# Editing a nanobody against a Sedlin-region protein from Hexamita inflata

The surface this nanobody covers is formed mainly by two helical stretches of its target, a Sedlin N-terminal conserved region-containing protein from Hexamita inflata. The helices mix nonpolar side chains with polar and charged ones, and they are bordered by a short loop and the lysine that ends the chain. All structures and binding effects described here are computed predictions, and none has been measured.

Target sequence: MSAQVAILSKYETFIFSAQYNNKGQPETIDPMSQLFFYSLLDEIYIKINKQKTEEVSDYLLLNFAQNNGQKIHCYLTFSQNIMFLSISEDISVSDDLIRQFFFNFHKIYSIELLNPFYRDGAPVASEALLSDVSGIIMPIVGK

Starting nanobody: EVQLVESGGGLVQAGGSLRLSCVASGINVEEHLLAWYRQPPGNERDWVATIFKDEISYADSVKGRFTVSRDNAKNTLYLQMNSLEPEDTATYYCWDITNLIWGQGTLVTVSS

The predicted pose of the binder on its target:
């Protein structure tokens, strides 16, 4: 059983992508999952309601899509990056725990951006990020 | 600011029990995602258990032997460890995942 996490930049490049097993260990990423995340973009933008309001705000889209036995949750940041969490539909997880995951994921990501050499939209190749995300995914995958 | 202070570690014989405490300040333990991790000598930190509101999860290696609880009045997270094995020997840390703050750790040694 595995979970996938990703950050897609406002330029539609992957800043971070990882897959974890139920022990929080990184696994080889299934590239078809990345293609599926791309396929959701138009619907995400419509749902966030760019047509109805001019306000940019954080948006959490719980259980936004399902693919291959997994539920996909999305979070749009103020900087217009999209964070994805894809978890098995067999895992019983409260909405509050999913909200807490995205809060922590965003916090960890934001700390990585304090790196003075970081370029906007560039991939983050950080063992610390990979390890910290493992820590915040464990309450979900360890069930 | 936010501080977590673990205590209750010590030397115990296999089959024995210990209760660890993590006293928090600067947060309300009832509102945060909190975890116990352990670091065996010379090894990486391993996840032990997590508590968030009414949701508690345990690593397979400790299920049925360890219990997490909290006392909101004392702002304290507990780890009750029963049926201890030598493999449980480690420094135990509490982690406020919400704030990304670790405690200093408390050493547990389980002798055969």
């Amino acid at each position: 059983m595995s979970a996938q996490v990703a950050i897609l930049s406002k330029y539609e490049t992957f800043i971070f992508s990882a897959q974890y097993n139920n022990k929080g260990q990184p696994e080889t990423i299934d590239p078809m999952s990345q293609l599926f995340f791309y396929s959701l973009l138009d619907e995400i933008y419509i749902k966030i309601n760019k047509q109805k309001t001019e306000e940019v705000s954080d948006y959490l889209l719980l259980n936004f899509a399902q693919n291959n036995g997994q539920k996909i949750h999305c979070y749009l940041t103020f900087s217009q990056n999209i964070m994805f969490l894809s978890i098995s539909e067999d895992i019983s997880v409260s909405d509050d725990l999913i909200r807490q995951f995205f809060f922590n994921f965003h916090k960890i990501y934001s700390i990585e951006l304090l790196n003075p050499f970081y370029r906007d939209g560039a991939p983050v190749a950080s063992e610390a990020l990979l390890s910290d995300v493992s820590g915040i995914i464990m309450p979900i995958v360890g069930k | 600011e936010v501080q977590l202070v673990e205590s209750g570690g010590g030397l115990v014989q296999a089959g024995g029990s210990l209760r660890l405490s993590c006293v928090a300040s600067g947060i309300n333990v009832e509102e945060h995602l909190l975890a116990w991790y352990r670091q065996p000598p010379g090894n990486e930190r391993d996840w032990v258990a997590t508590i968030f509101k009414d949701e508690i999860s345990y690593a397979d290696s400790v299920k049925g032997r360890f219990t997490v609880s909290r006392d909101n009045a004392k702002n304290t997270l507990y780890l009750q460890m029963n049926s201890l094995e030598p493999e449980d020997t480690a420094t135990y840390y509490c982690w406020d995942i919400t704030n990304l703050i670790w405690g200093q750790g408390t050493l547990v040694t389980v002798s055969s």

Residues are numbered sequentially along each chain, not by an antibody scheme. One target helix presents D96, L97, Q100, N104, K107 and I108, and the other presents G135, I136, M138, P139 and G142. In the starting model, the nanobody's CDR2 loop covers the area around target S94, D96 and L97, while CDR3 reaches toward target K107 and I108. Binder L33, in CDR1, touches both helices, and binder W47, in the framework, rests on target M138 and G142.

Each step makes one edit to the parent sequence, meaning the best design so far, and is judged against it.

## The CDR2 and CDR3 sides of the interface

Step 1 is F52D, in CDR2, where the binder's phenylalanine lies against target D96 and L97. The variant ranks far worse and is dropped. It cannot be placed on the target with confidence, so its contacts are unknown. Aspartate probably fits poorly because it takes nonpolar cover away from L97 and brings a negative charge close to D96.

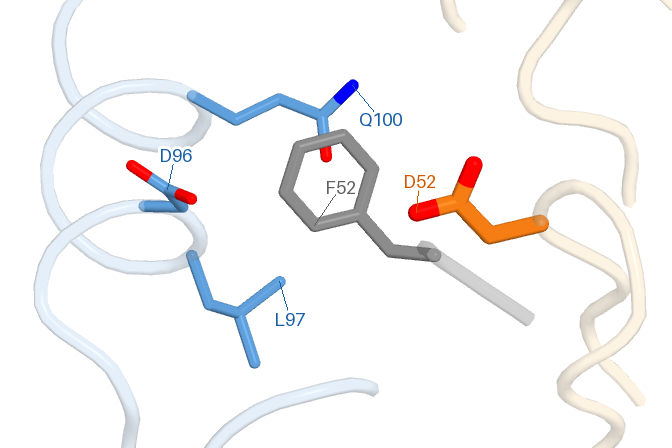
The F52D edit beside target D96, L97 and Q100, with the old side chain in gray, the new one in orange and the target's residues in blue. In every panel, a dashed line is a polar contact in that particular model; the text follows the consensus of the predictions, so the two can differ.

Step 2 makes the edit L100V in CDR3. The binder's leucine rests on target K107 and I108. The change is predicted to diminish binding sharply, so leucine stays. No reliable arrangement of the complex emerges, but valine is a carbon shorter and may fail to reach I108 and the hydrocarbon stem of K107.

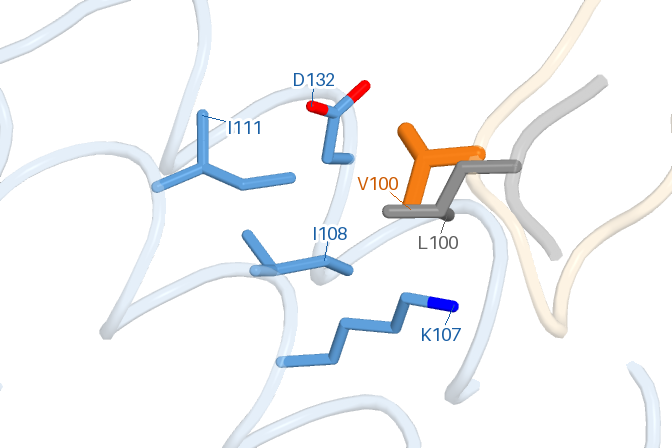
The L100V edit with target K107, I108, I111 and D132.

Step 3 returns to CDR2 with E55R. The binder's glutamate sits against target S94, hydrogen bonds to its side chain and backbone, and forms a salt bridge with target K143. The modelled interaction gets much weaker, and the parent sequence is unchanged. The variant's position on the target is uncertain. A likely cause is that arginine puts a positive charge near K143 and cannot accept hydrogen bonds as a carboxylate does.

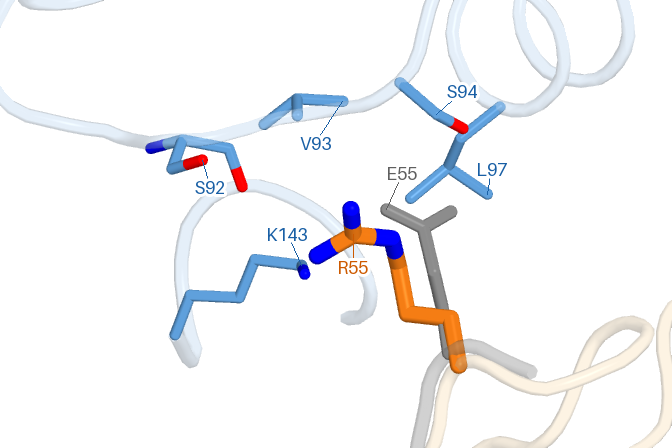
The E55R variant laid onto the earlier design's pose, with target S92, V93, S94, L97 and K143.

Step 4, F52L, replaces the binder's aromatic ring next to target D96 and L97. The design ranks better and becomes the parent sequence. Leucine touches the same target residues, and elsewhere the binder's framework residue Y37 gains a hydrogen bond to the backbone of target G135. A smaller side chain that is still nonpolar may let the nanobody settle a little differently while keeping L97 covered.

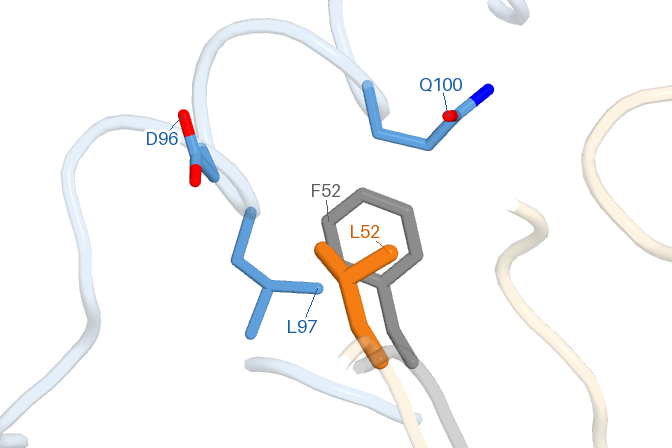
The F52L edit with target D96, L97 and Q100.

Step 5 introduces N99D in CDR3, at an asparagine that only grazes target K107. The edit is predicted to be severely damaging and is discarded. An acid near a lysine looks attractive on paper, yet the variant has no dependable bound model. The asparagine's marginal contact does not explain so large a loss.

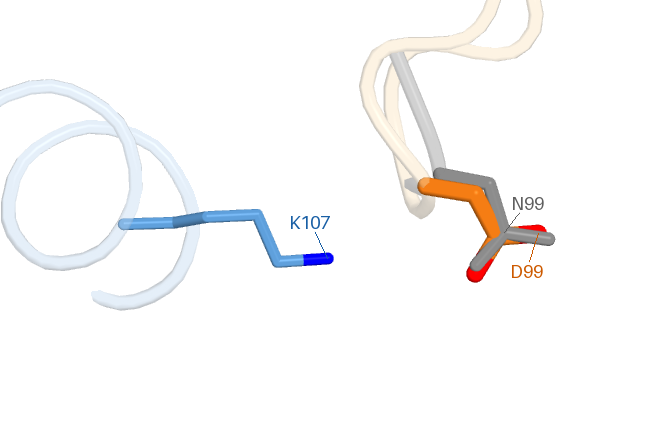
The N99D edit beside target K107.

Step 6 is L100I, which swaps the binder's leucine against target K107 and I108 for its isomer. This design ranks far below the parent sequence, and leucine is retained. Its contacts cannot be assigned reliably. Isoleucine and valine both branch at the carbon next to the backbone, so the two results together suggest that this site depends on leucine's shape as well as its nonpolar character.

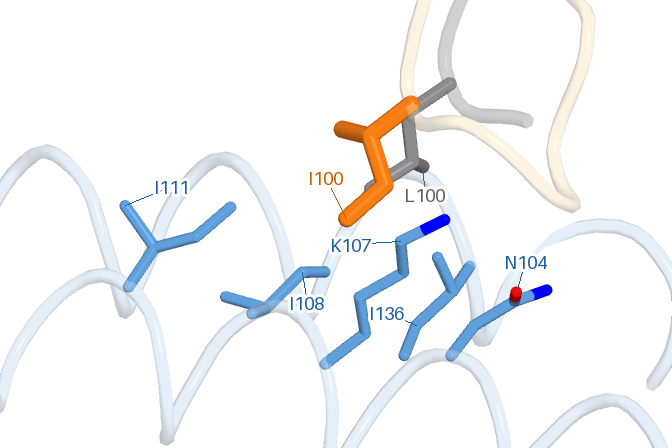
The L100I edit among target N104, K107, I108, I111 and I136.

## Around target S94, L97 and K143

Step 7, E55Q, turns an acid into an amide where the binder hydrogen bonds to target S94 and pairs with target K143. Predicted binding diminishes greatly, and the edit is not kept. Glutamine still hydrogen bonds to S94, but the bond to that residue's backbone and the salt bridge are gone. Binder D60 now touches K143, apparently without making up the difference. Since glutamine is nearly the size of glutamate, the charged carboxylate is probably what matters.

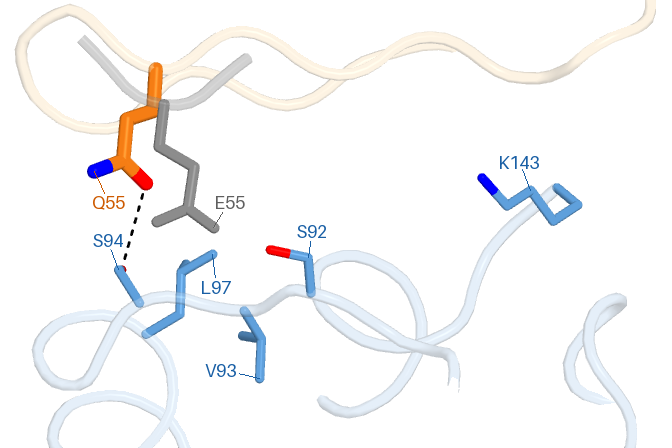
The E55Q edit with target S92, V93, S94, L97 and K143.

Step 8 applies L52M to the binder's leucine from step 4, which contacts target D96 and L97. The result is a much weaker modelled interaction, so L52 remains. The prediction does not settle on a placement for this variant. Methionine is nonpolar too, but its flexible, unbranched chain may fill the site less snugly than leucine or phenylalanine.

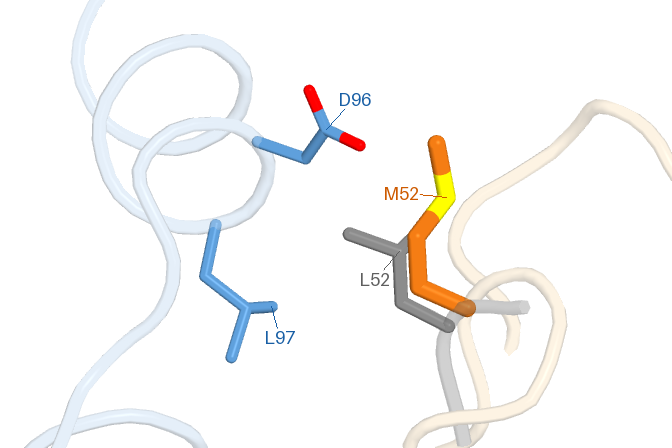
The L52M edit beside target D96 and L97.

Step 9 is E55T, at the binder's glutamate linking target S94 and K143. It ranks far worse and is set aside. There is no trustworthy complex to inspect. Threonine can form hydrogen bonds, but it is neutral and probably too short to span those partners.

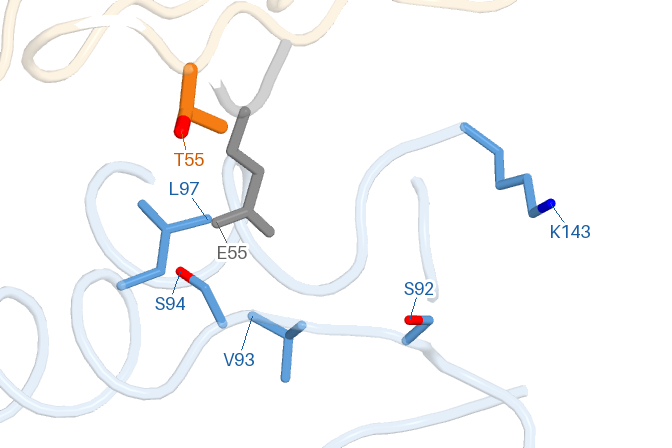
The E55T edit with target S92, V93, S94, L97 and K143.

Step 10 moves to CDR1 with L33F. In the current parent sequence, this leucine nestles against target L97 and Q100. The edit is predicted to be highly damaging and is not carried forward. How the variant would sit is unresolved, though a rigid ring may be too bulky for the space that leucine occupies.

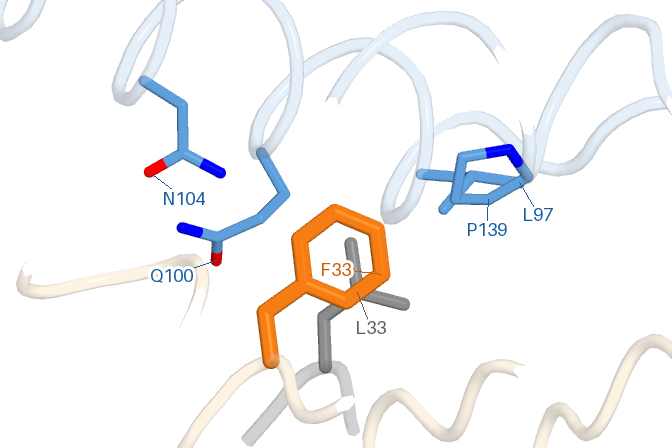
The L33F edit with target L97, Q100, N104 and P139.

Step 11, E55K, puts lysine in place of the binder's glutamate that engages target S94 and K143. The modelled interaction weakens drastically, and glutamate stays. As with arginine, no convincing bound arrangement appears, and repulsion from K143 is plausible. The neutral replacements also rank far worse, so loss of the carboxylate is the simplest explanation for all four.

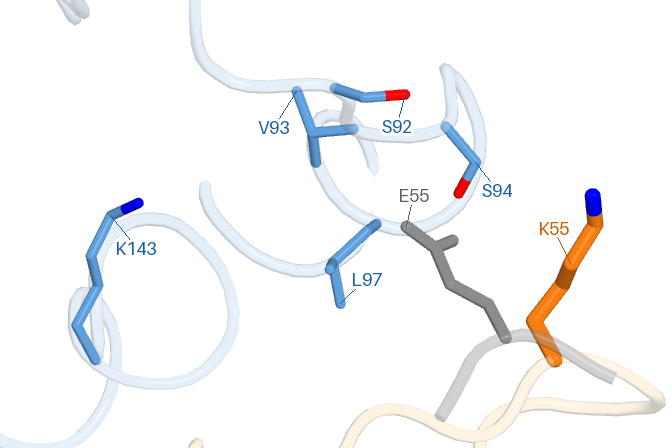
The E55K edit with target S92, V93, S94, L97 and K143.

## The CDR3 edge beside target K107

Step 12 makes the edit N99R, where the binder's asparagine has only a glancing contact with target K107. The variant falls far down the ranking, leaving the parent sequence as it is. Its binding geometry is uncertain. Repulsion from K107 cannot account for both results at this position, because the negatively charged aspartate also fares badly. Asparagine may instead support the shape of CDR3, whose neighbouring T98 and L100 both contact the target.

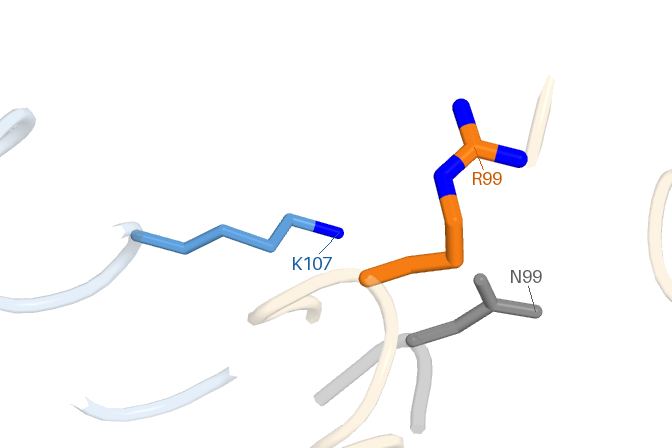
The N99R edit beside target K107.

## The patch around target P139

Step 13 is S57G, at a CDR2 serine that lightly brushes target P139 and K143. The edit is predicted to boost binding and joins F52L in the parent sequence. Glycine keeps only a faint contact with K143, so the contacts do not explain the gain. Its greater backbone freedom might help nearby CDR2 residues, such as E55, sit comfortably.

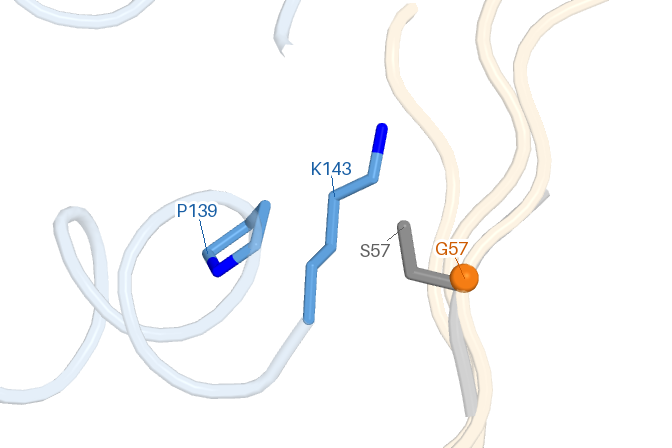
The S57G edit with target P139 and K143.

Step 14, T50S, removes a methyl group from the CDR2 threonine resting on target P139. The modelled interaction gets stronger, and this design becomes the parent sequence. Serine maintains the contact, and binder L33 now reaches P139 again, as it does in the starting model. The smaller side chain plausibly leaves room for the leucine and the proline ring to meet.

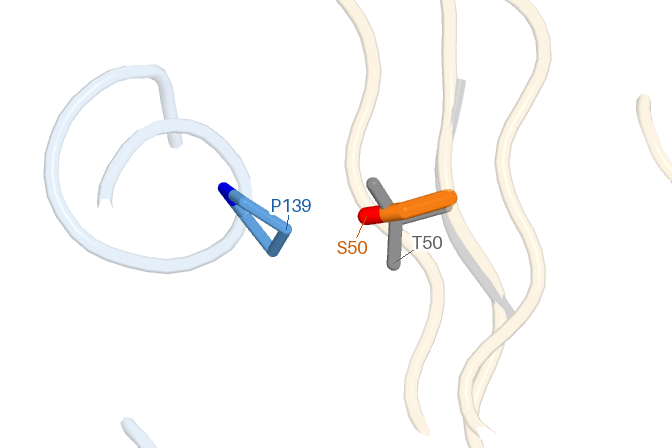
The T50S edit beside target P139.

Step 15 tries L33F on a parent sequence that now includes S57G and T50S, with the binder's leucine touching target L97, Q100 and P139. The variant ranks worse and is not adopted, although the drop is smaller than in step 10. Phenylalanine contacts the same target residues, but binder T98 no longer lies snugly against Q100. This suggests that the larger ring disturbs its surroundings. The trimmed CDR2 side chains may soften the effect, but the comparison cannot separate the roles of S57G and T50S.

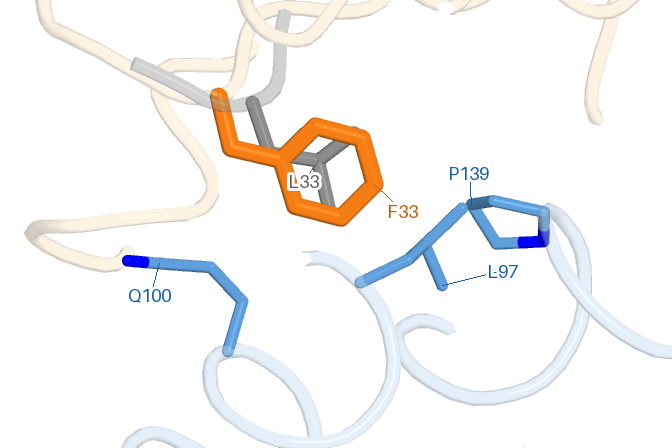
The L33F edit with target L97, Q100 and P139.

## The interface as a whole

The best design is the one from step 14, carrying T50S, F52L and S57G. It ranks far better than the starting nanobody, and its interface is predicted with confidence.

Final nanobody: EVQLVESGGGLVQAGGSLRLSCVASGINVEEHLLAWYRQPPGNERDWVASILKDEIGYADSVKGRFTVSRDNAKNTLYLQMNSLEPEDTATYYCWDITNLIWGQGTLVTVSS

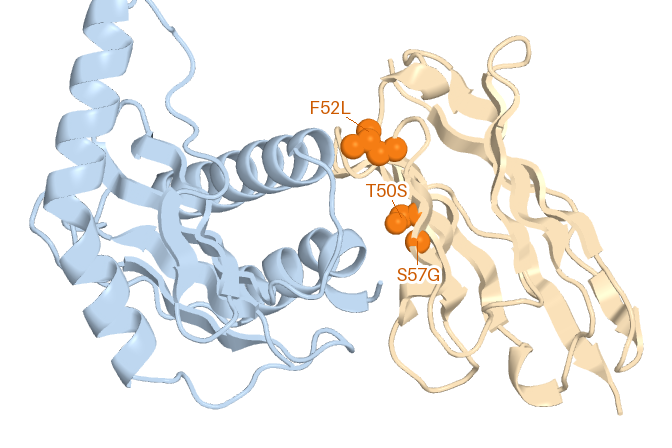
The whole final complex, with the target in pale blue, the binder in pale orange and the side chains that differ from the start as orange spheres.

Several binder residues support this modelled interface without having been edited, so their tolerance for change is unknown. K53 forms a salt bridge with target D96, and Y37 hydrogen bonds to the backbone of target G135. Binder W47 covers target M138, P139 and G142, while binder W95 and I97 meet target I136. The backbones of binder I97 and T98 hydrogen bond to target N104, and T98 also bonds to target Q100.

At the edited binder positions, the predictions favor glutamate at 55, where it joins target S94 to K143. They favor leucine at 33 and 52, around target L97, and at 100, against target K107 and I108. Near target P139 they prefer small residues, serine at 50 and glycine at 57, and in CDR3 they favor keeping asparagine at 99 despite its slight contact.

They argue against a neutral or positive residue at 55, a charge of either sign at 99, aspartate or methionine at 52, a bulky ring at 33, and branching next to the backbone at 100. In these models, the target is best matched by well-fitted leucines on its helices, an intact carboxylate between S94 and K143, and little CDR2 bulk beside P139.